The target is the ribosome hibernation promoting factor from Pseudomonadota.

Target sequence: MQIPLQVTFRDIEHSDAVETRIREKAEKLQRYYDRIMGCRVVVEMPQRHKHQGKLHSVRIDLTVPGAELVANHTQHEDVYVAIRDAFDAMSRQLEDFARKQRGEVKTHTAPGGR

Starting nanobody, numbered sequentially along the chain: QVKLEESGGGSVQTGGSLRLTCAASGRTSDLDIMGWFRQAPGKEREFVSGITLKNGDTGYADSVKGRFTISRDNAKNTVDLQMNSLKPEDTAIYYCAAIVWLRRRSPGSGSTYWGQGTQVTVSS

The two are predicted to dock like this:
């Protein structure tokens, strides 16, 4: 299964290699949940004007039925590390979301998982 | 606010084709993704296909890949699902979905819109 993916580069040149890595990571998210509606990833370098400000920031918005999950990850000099860390964070959120949706949450008084 | 209206459902024989259309109205400039889900009797709603509206990236469930094609018409604010080589297993209610990136963060919610659904029936 392939999910709709939008990758946006802000204040940084587009890179096919980076986009390919992002698609690979995004497709692996399907291992945690099979009803992903779409994924949006923004890669930016908000401090590129400064000599030591070559830090990348990665934001992931993942849309699933009934919710939007968001991971913002820390700035890093290596864009691939920023991508890895953002997707690792999103994977944890998605796994928690999938666990809750599998009915580990009772109706209105369920312990945990609410 | 966005309203979705599906059309194009109906009954066909195995091997036939149908084209579903979803028309979006309202504040459509903020839509990020449109797509289709389906639900057969006794089964959970499942993803069929989707398209990103800015860059045209498409996605398909494995069960429909190669047979279904999703496309977008920016001038009409519509998304079409061309369904070819239909099988009885494709019988379901097909729902259009549209997703808006959060412009204003609301805790615990994304902005997803659903249509009413349109029936597709494929007979032997």
């Amino acid at each position: 299964m392939q999910i709709p993916l939008q990758v946006t580069f802000r204040d940084i040149e587009h890179s096919d290699a980076v986009e390919t890595r992002i698609r690979e990571k995004a497709e692996k998210l399907q291992r945690y949940y099979d009803r992903i509606m779409g994924c949006r990833v923004v890669v930016e370098m908000p401090q590129r004007h400064k000599h030591q400000g070559k830090l990348h920031s990665v934001r992931i918005d993942l849309t699933v039925p009934g919710a939007e999950l968001v991971a913002n990850h820390t700035q890093h000099e290596d864009v691939y590390v920023a991508i890895r860390d953002a997707f690792d964070a999103m994977s944890r959120q998605l796994e928690d979301f999938a666990r809750k949706q599998r009915g580990e949450v009772k109706t209105h008084t369920a312990p945990g998982g609410r | 606010q966005v309203k979705l209206e599906e059309s194009g459902g109906g009954s066909v024989q195995t091997g036939g084709s149908l084209r579903l259309t979803c028309a979006a109205s309202g504040r459509t400039s903020d839509l990020d993704i449109m797509g289709w889900f389906r639900q057969a009797p006794g089964k959970e709603r499942e993803f069929v296909s989707g398209i990103t509206l800015k860059n045209g990236d498409t996605g398909y469930a494995d069960s429909v890949k190669g047979r279904f094609t999703i496309s977008r018409d920016n001038a009409k604010n519509t998304v079409d699902l061309q369904m070819n080589s239909l099988k009885p297993e494709d019988t379901a209610i097909y729902y259009c979905a549209a997703i808006v990136w959060l412009r204003r963060r609301s805790p615990g919610s994304g902005s997803t819109y659903w249509g009413q659904g349109t029936q597709v029936t494929v007979s032997s």

All structures and affinities here are computed predictions, with no measurements behind them.

Q: Trial 1 is Thr112Gln, in the binder's CDR3, where threonine rests against the target's Met37. What happens to predicted affinity?

A: It is much higher, and this design becomes the reference, the best so far and the base for further mutations. Gln112 packs against the target's Thr63 and hydrogen-bonds to the backbone of Val64, Gly66 and Ala67. Binder Leu102 also gains a backbone hydrogen bond to target Arg40. Glutamine's amide probably reaches loop backbone that threonine cannot.

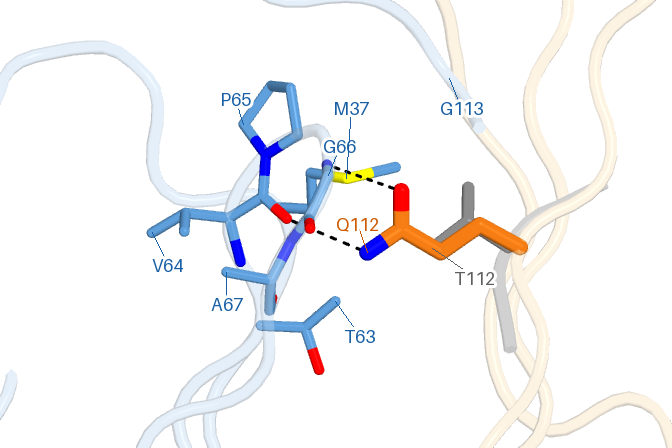
Thr112Gln beside target Met37 and Thr63 to Ala67, with the old side chain gray, the new one orange and target residues blue. Dashes in these pictures mark polar contacts in a single prediction; the text counts only contacts that most of the models share.

Q: In trial 2, Gln112Asn shortens the side chain that bonds to the target's Val64, Gly66 and Ala67. Does length matter?

A: Predicted affinity is far lower, and no reliable binding pose emerges. Asparagine offers the same amide on a stalk one carbon shorter, which suggests that reach matters.

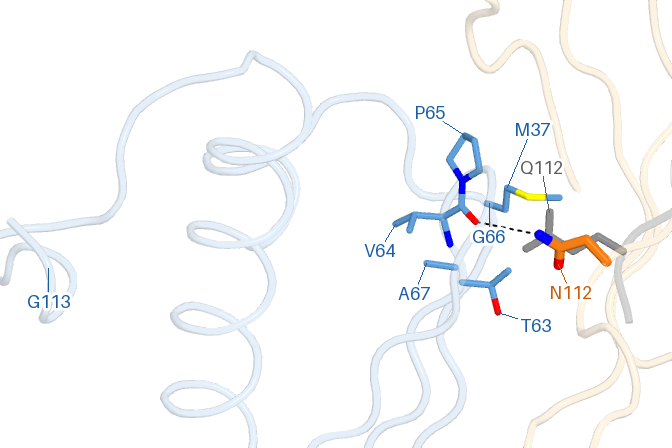
Gln112Asn with target Met37 and Thr63 to Ala67.

Q: Trial 3, Arg104Gln, removes a CDR3 charge that makes no lasting contact with the target. What follows?

A: Predicted affinity is about the same, so the reference stands. Gln104 also finds no steady partner, which may explain the indifference. Binder Trp101 trades its contact with target Gly38 for packing on Gln6 and a hydrogen bond to Thr63.

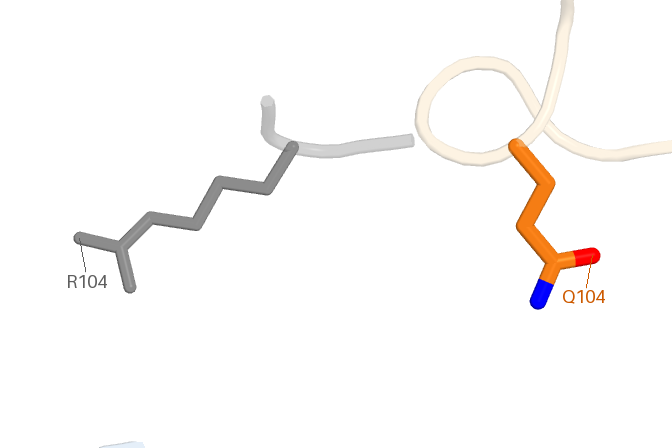
Arg104Gln, with the old binder overlaid on the new pose and no target residue near enough to draw.

Q: Trial 4 is Gln112Trp, putting a large ring where glutamine meets the target's Thr63 and the backbone beyond it. How does it fare?

A: Much lower predicted affinity results. Trp112 packs against target Met37, Thr63, Val64 and Pro65 and still bonds to the Val64 and Ala67 backbone, but the Gly66 bond disappears. Binder Trp101 leaves target Gly38, and binder Trp114 leaves Met37, although other contacts form. The bulk may disturb its neighbors' fit.

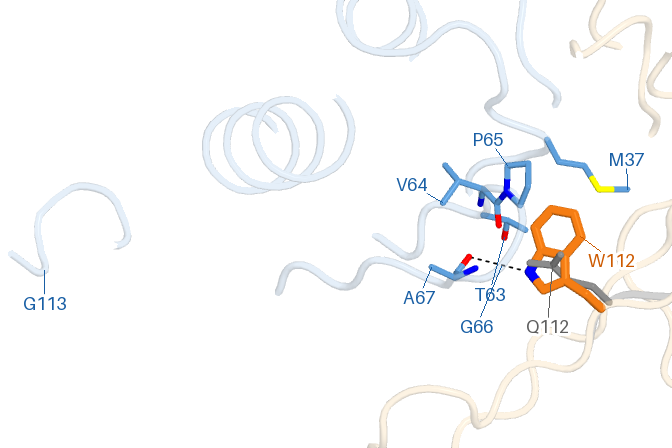
Gln112Trp with target Met37 and Thr63 to Ala67.

Q: Binder Leu102, in CDR3, touches the target's Glu68 and bonds through its backbone to Arg40. What does Leu102Pro do in trial 5?

A: Predicted affinity is higher, and the proline is carried forward. It keeps both contacts and adds packing against target Asp61. Binder Arg104 gains a backbone hydrogen bond to target Arg59, while binder Arg103 no longer sits close to the like-charged Arg40. Proline may stiffen the loop in a useful shape.

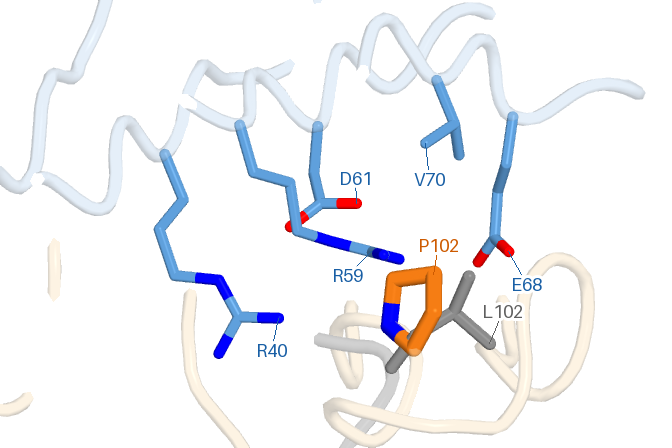
Leu102Pro with target Arg40, Arg59, Asp61 and Glu68.

Q: Trial 6, Trp101Gln, replaces the CDR3 ring lying across the target's Gly38, Cys39 and Arg40. What is the effect?

A: Predicted affinity is far lower, and the complex cannot be placed with confidence. Glycine leaves an open patch on a strand, which a broad, flat ring can probably cover better than a slim polar chain.

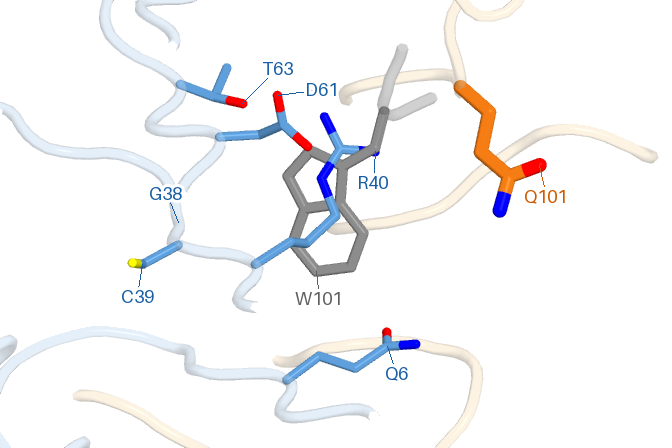
Trp101Gln with target Gly38, Cys39, Arg40 and Asp61.

Q: Binder Gln112 now packs against target Thr63 and Pro65 while keeping its bonds to the target backbone. What comes of Gln112Ser in trial 7?

A: The predicted affinity is much lower. Ser112 only grazes target Met37, and binder Phe37 and Trp114 both lose Pro65. Serine is polar but, like threonine and asparagine, appears too short.

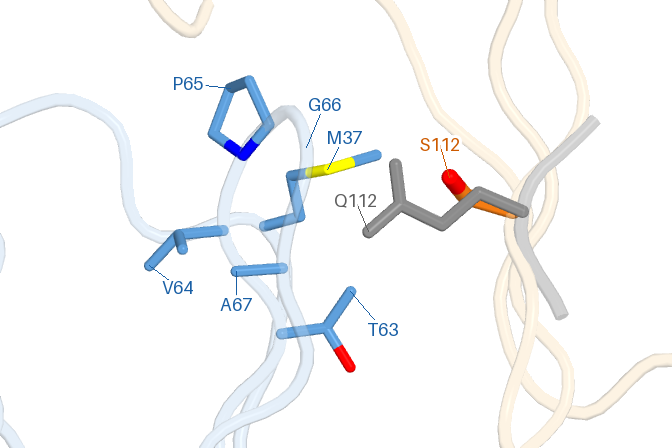
Gln112Ser with target Met37 and Thr63 to Ala67.

Q: Trial 8 is Ile99Val, trimming a CDR3 side chain that packs against the target's Met37 and Thr63. Which way does the prediction go?

A: Toward higher predicted affinity, and this becomes the reference. Val99 touches the same residues, so the contacts do not explain the gain. The smaller side chain may simply fit more comfortably.

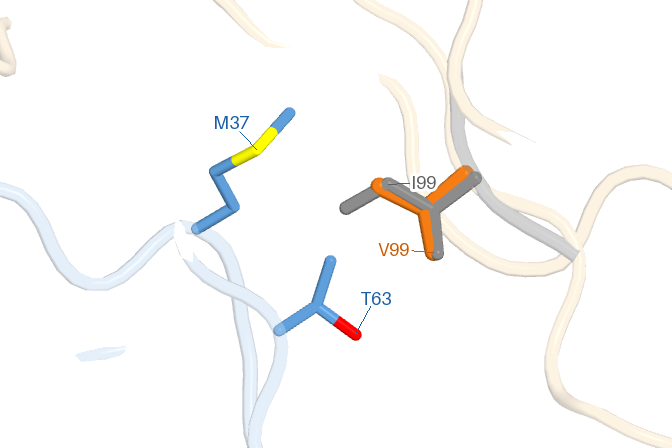
Ile99Val with target Met37 and Thr63.

Q: In trial 9, Trp101Tyr changes the ring covering the target's Gly38, Cys39, Arg40 and Asp61. Are the two aromatics interchangeable?

A: No: predicted affinity is far lower, with no trustworthy pose. The site seems to need the size or shape of tryptophan's fused rings, beyond aromatic character alone.

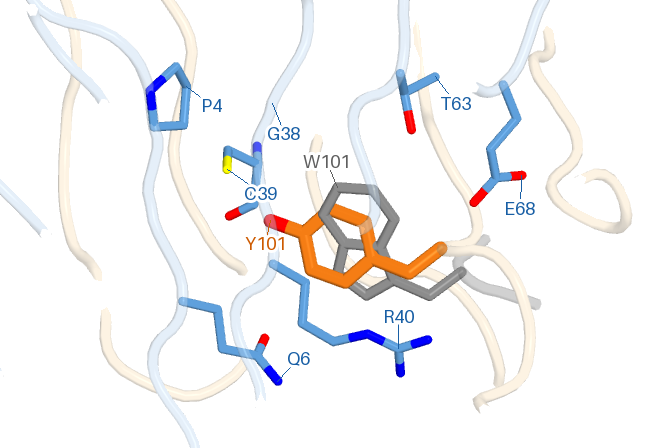
Trp101Tyr, with the variant overlaid on the earlier design's pose, near target Gly38, Cys39 and Arg40.

Q: Binder Pro102 packs against target Asp61 and Glu68 and bonds through its backbone to Arg40. What about Pro102Phe, trial 10?

A: Predicted affinity hardly moves, and proline stays. Phe102 loses the packing but keeps the backbone bond. Neither that packing nor proline's rigidity therefore seems essential, leaving the earlier gain over leucine without a clear explanation.

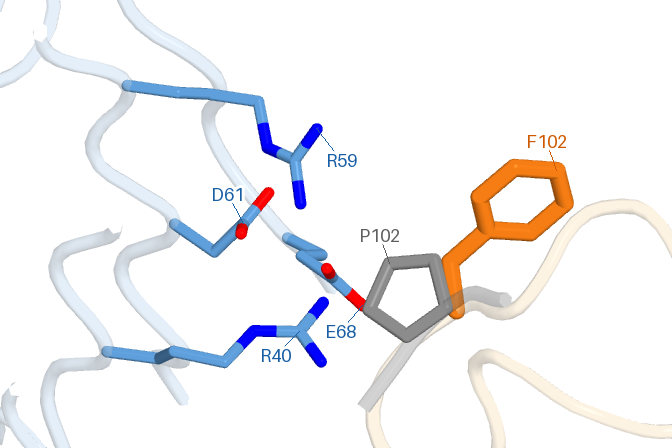
Pro102Phe with target Arg40, Asp61 and Glu68.

Q: Trial 11 is Asp57Glu, in CDR2. The aspartate forms a salt bridge with target Arg23, packs against Leu5 and hydrogen-bonds to its backbone. What does an extra carbon do?

A: It gives lower predicted affinity. Glu57 keeps the salt bridge but loses Leu5, as does binder Thr52, and it approaches the target's negative Glu19. The longer chain probably overshoots the spot where an acid can serve both Arg23 and Leu5.

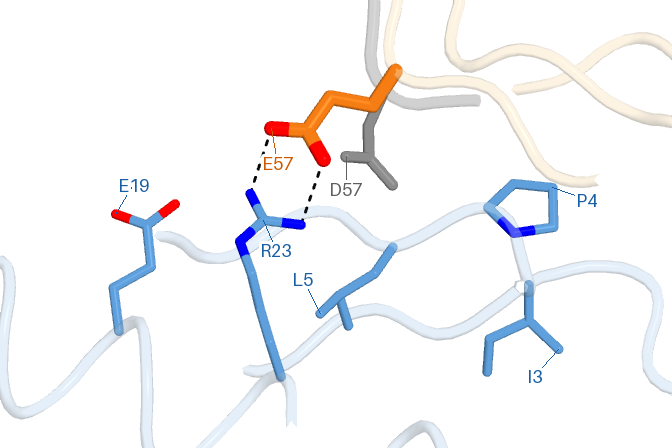
Asp57Glu with target Leu5, Glu19 and Arg23.

Q: Trial 12 revisits Arg104Gln in the current reference, where the arginine lies against the target's like-charged Arg10. Does context change the answer?

A: Predicted affinity is again essentially unchanged, and the mutation is not kept. Gln104 packs against target Arg10 and hydrogen-bonds to it and to target Glu44. Such bonds may merely replace ones made with water.

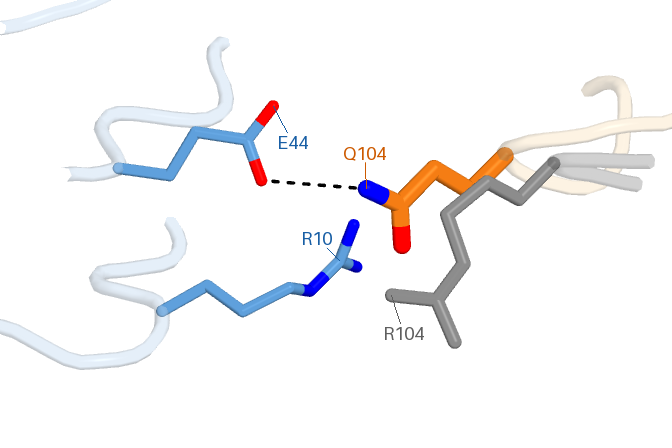
Arg104Gln with target Arg10 and Glu44.

Q: Binder Gly59, in CDR2, just brushes the target's Gln2, Ile3 and Pro4. How does Gly59Leu do in trial 13?

A: Predicted affinity ends up far lower. Leu59 packs against those residues, and binder Trp101 gains a hydrogen bond to target Gln6. However, binder Thr52 loses target Pro4 and Leu5, and binder Ile33 loses Gly38. Leucine probably wedges apart surfaces that glycine lets meet.

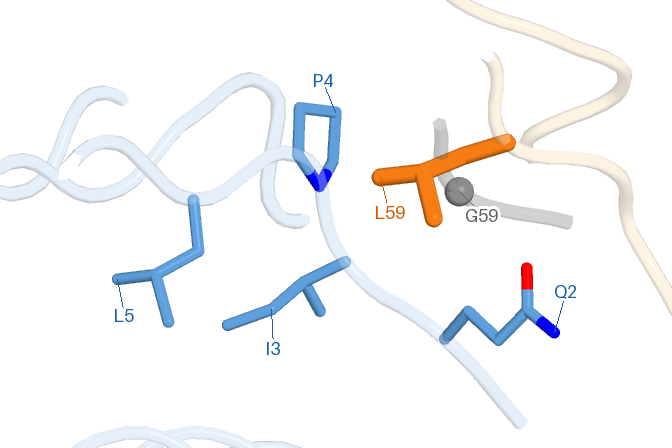
Gly59Leu with target Gln2, Ile3, Pro4 and Leu5.

Q: Next door, binder Thr58 has only glancing contact with target Gln2 and Ile3. What happens with Thr58Val, trial 14?

A: Predicted affinity is comparable, so the reference stays. Val58 makes a backbone hydrogen bond to target Gln2. The two side chains have similar shapes, and the hydroxyl apparently contributes little.

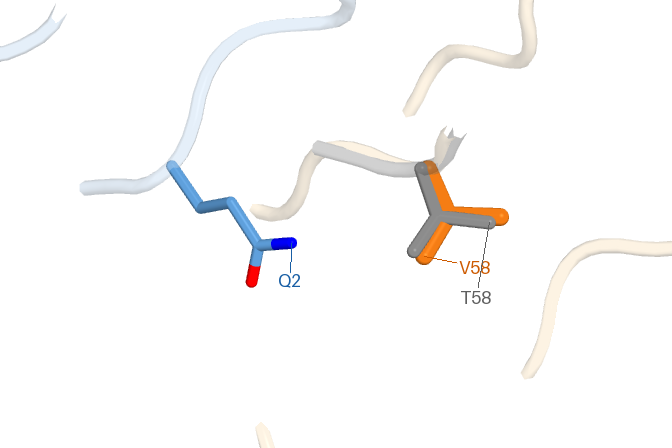
Thr58Val with target Gln2.

Q: Trial 15, Trp101Gly, removes the side chain spanning the target's Gly38 to Arg40 and Asp61. What is the result?

A: Far lower predicted affinity. Gly101 scarcely reaches target Arg40. Binder Pro102 loses its bond to Arg40, binder Gln112 loses Thr63, and binder Thr52 loses Leu5. The tryptophan appears to seat the surrounding interface as well as making its own contacts.

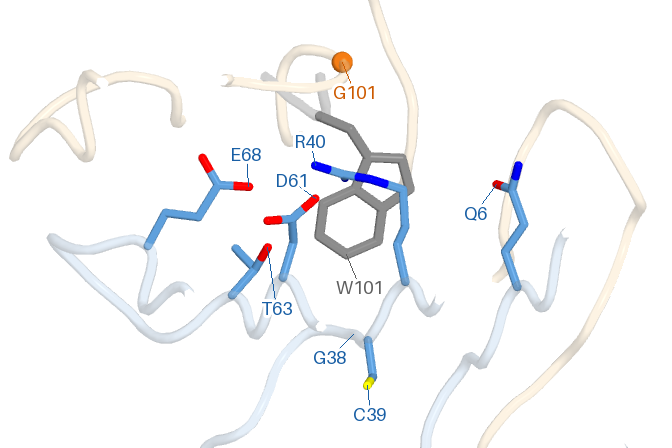
Trp101Gly with target Gly38, Cys39, Arg40 and Asp61.

Q: Trial 16 is Ile51Tyr, at a CDR2 position only lightly touching the target's Pro4. Does a larger residue make a difference?

A: Predicted affinity stays about level, and isoleucine is retained. Tyr51 is just as marginal to the interface, which may be why it is tolerated. Binder Ile33 gains contact with target Pro4, while binder Thr52 loses Pro4 and Leu5, and binder Asp57 stops packing against Leu5.

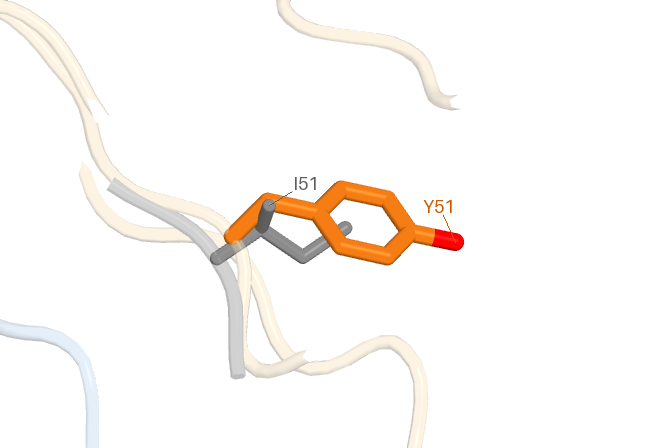
Ile51Tyr, with no target residue near enough to draw.

Q: Binder Ile33, in CDR1, sits against the target's Gly38. What does Ile33Val bring in trial 17?

A: Predicted affinity is higher, and the valine is kept. Val33 packs against target Pro4 instead. Binder Pro102 loses Glu68, and binder Gln112 loses its Thr63 packing and Ala67 bond. These contacts do not account for the gain, though less crowding is a possibility.

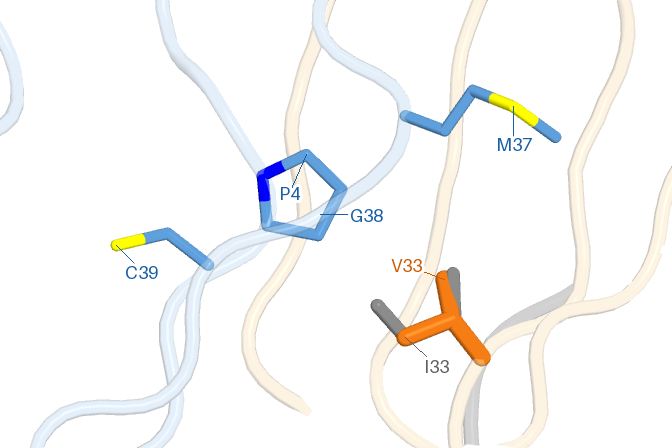
Ile33Val with target Pro4, Met37 and Gly38.

The best design overall is Ile33Val/Ile99Val/Leu102Pro/Thr112Gln, with a confidently modelled interface and much higher predicted affinity than the starting nanobody.

Final sequence: QVKLEESGGGSVQTGGSLRLTCAASGRTSDLDVMGWFRQAPGKEREFVSGITLKNGDTGYADSVKGRFTISRDNAKNTVDLQMNSLKPEDTAIYYCAAVVWPRRRSPGSGSQYWGQGTQVTVSS

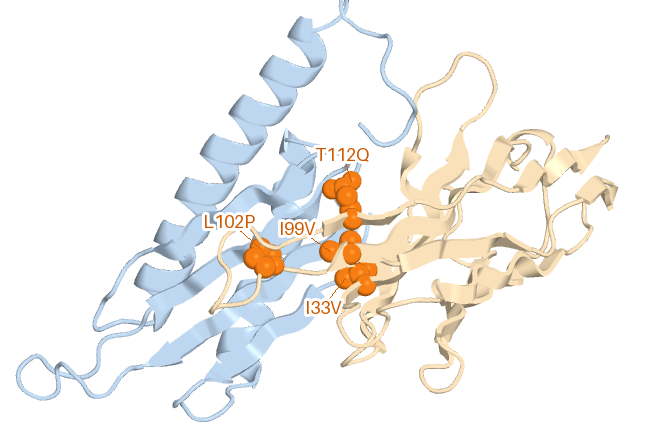
The final complex, with the target pale blue, the binder pale orange and the side chains that differ from the start as orange spheres.

What does this target want from a binder? The predictions most strongly favor tryptophan at binder position 101, covering the target's Gly38 to Arg40, and glutamine at 112, reaching the backbone of target Val64 and Gly66. They prefer valine to isoleucine at 33 and 99, against target Pro4 and Met37 respectively. At 102, proline or phenylalanine serves, each keeping the backbone bond to target Arg40.

Along the target's N-terminal stretch, the predictions favor a short acid at binder position 57, linking Leu5 and Arg23, and glycine at 59. The binder's framework also contributes in the model, though no trial tests it: Phe37 and Trp114 pack on target Met37 and Pro65, Phe47, Tyr60 and Asp62 meet the target's first residues, and Glu44 pairs with target Arg35.

Binder positions 51, 58 and 104 tolerate the mutations tried. The predictions argue against a smaller residue at 101, a shorter or much bulkier one at 112, a longer acid at 57 and bulk at 59. Throughout, they reward a good fit more reliably than added contacts.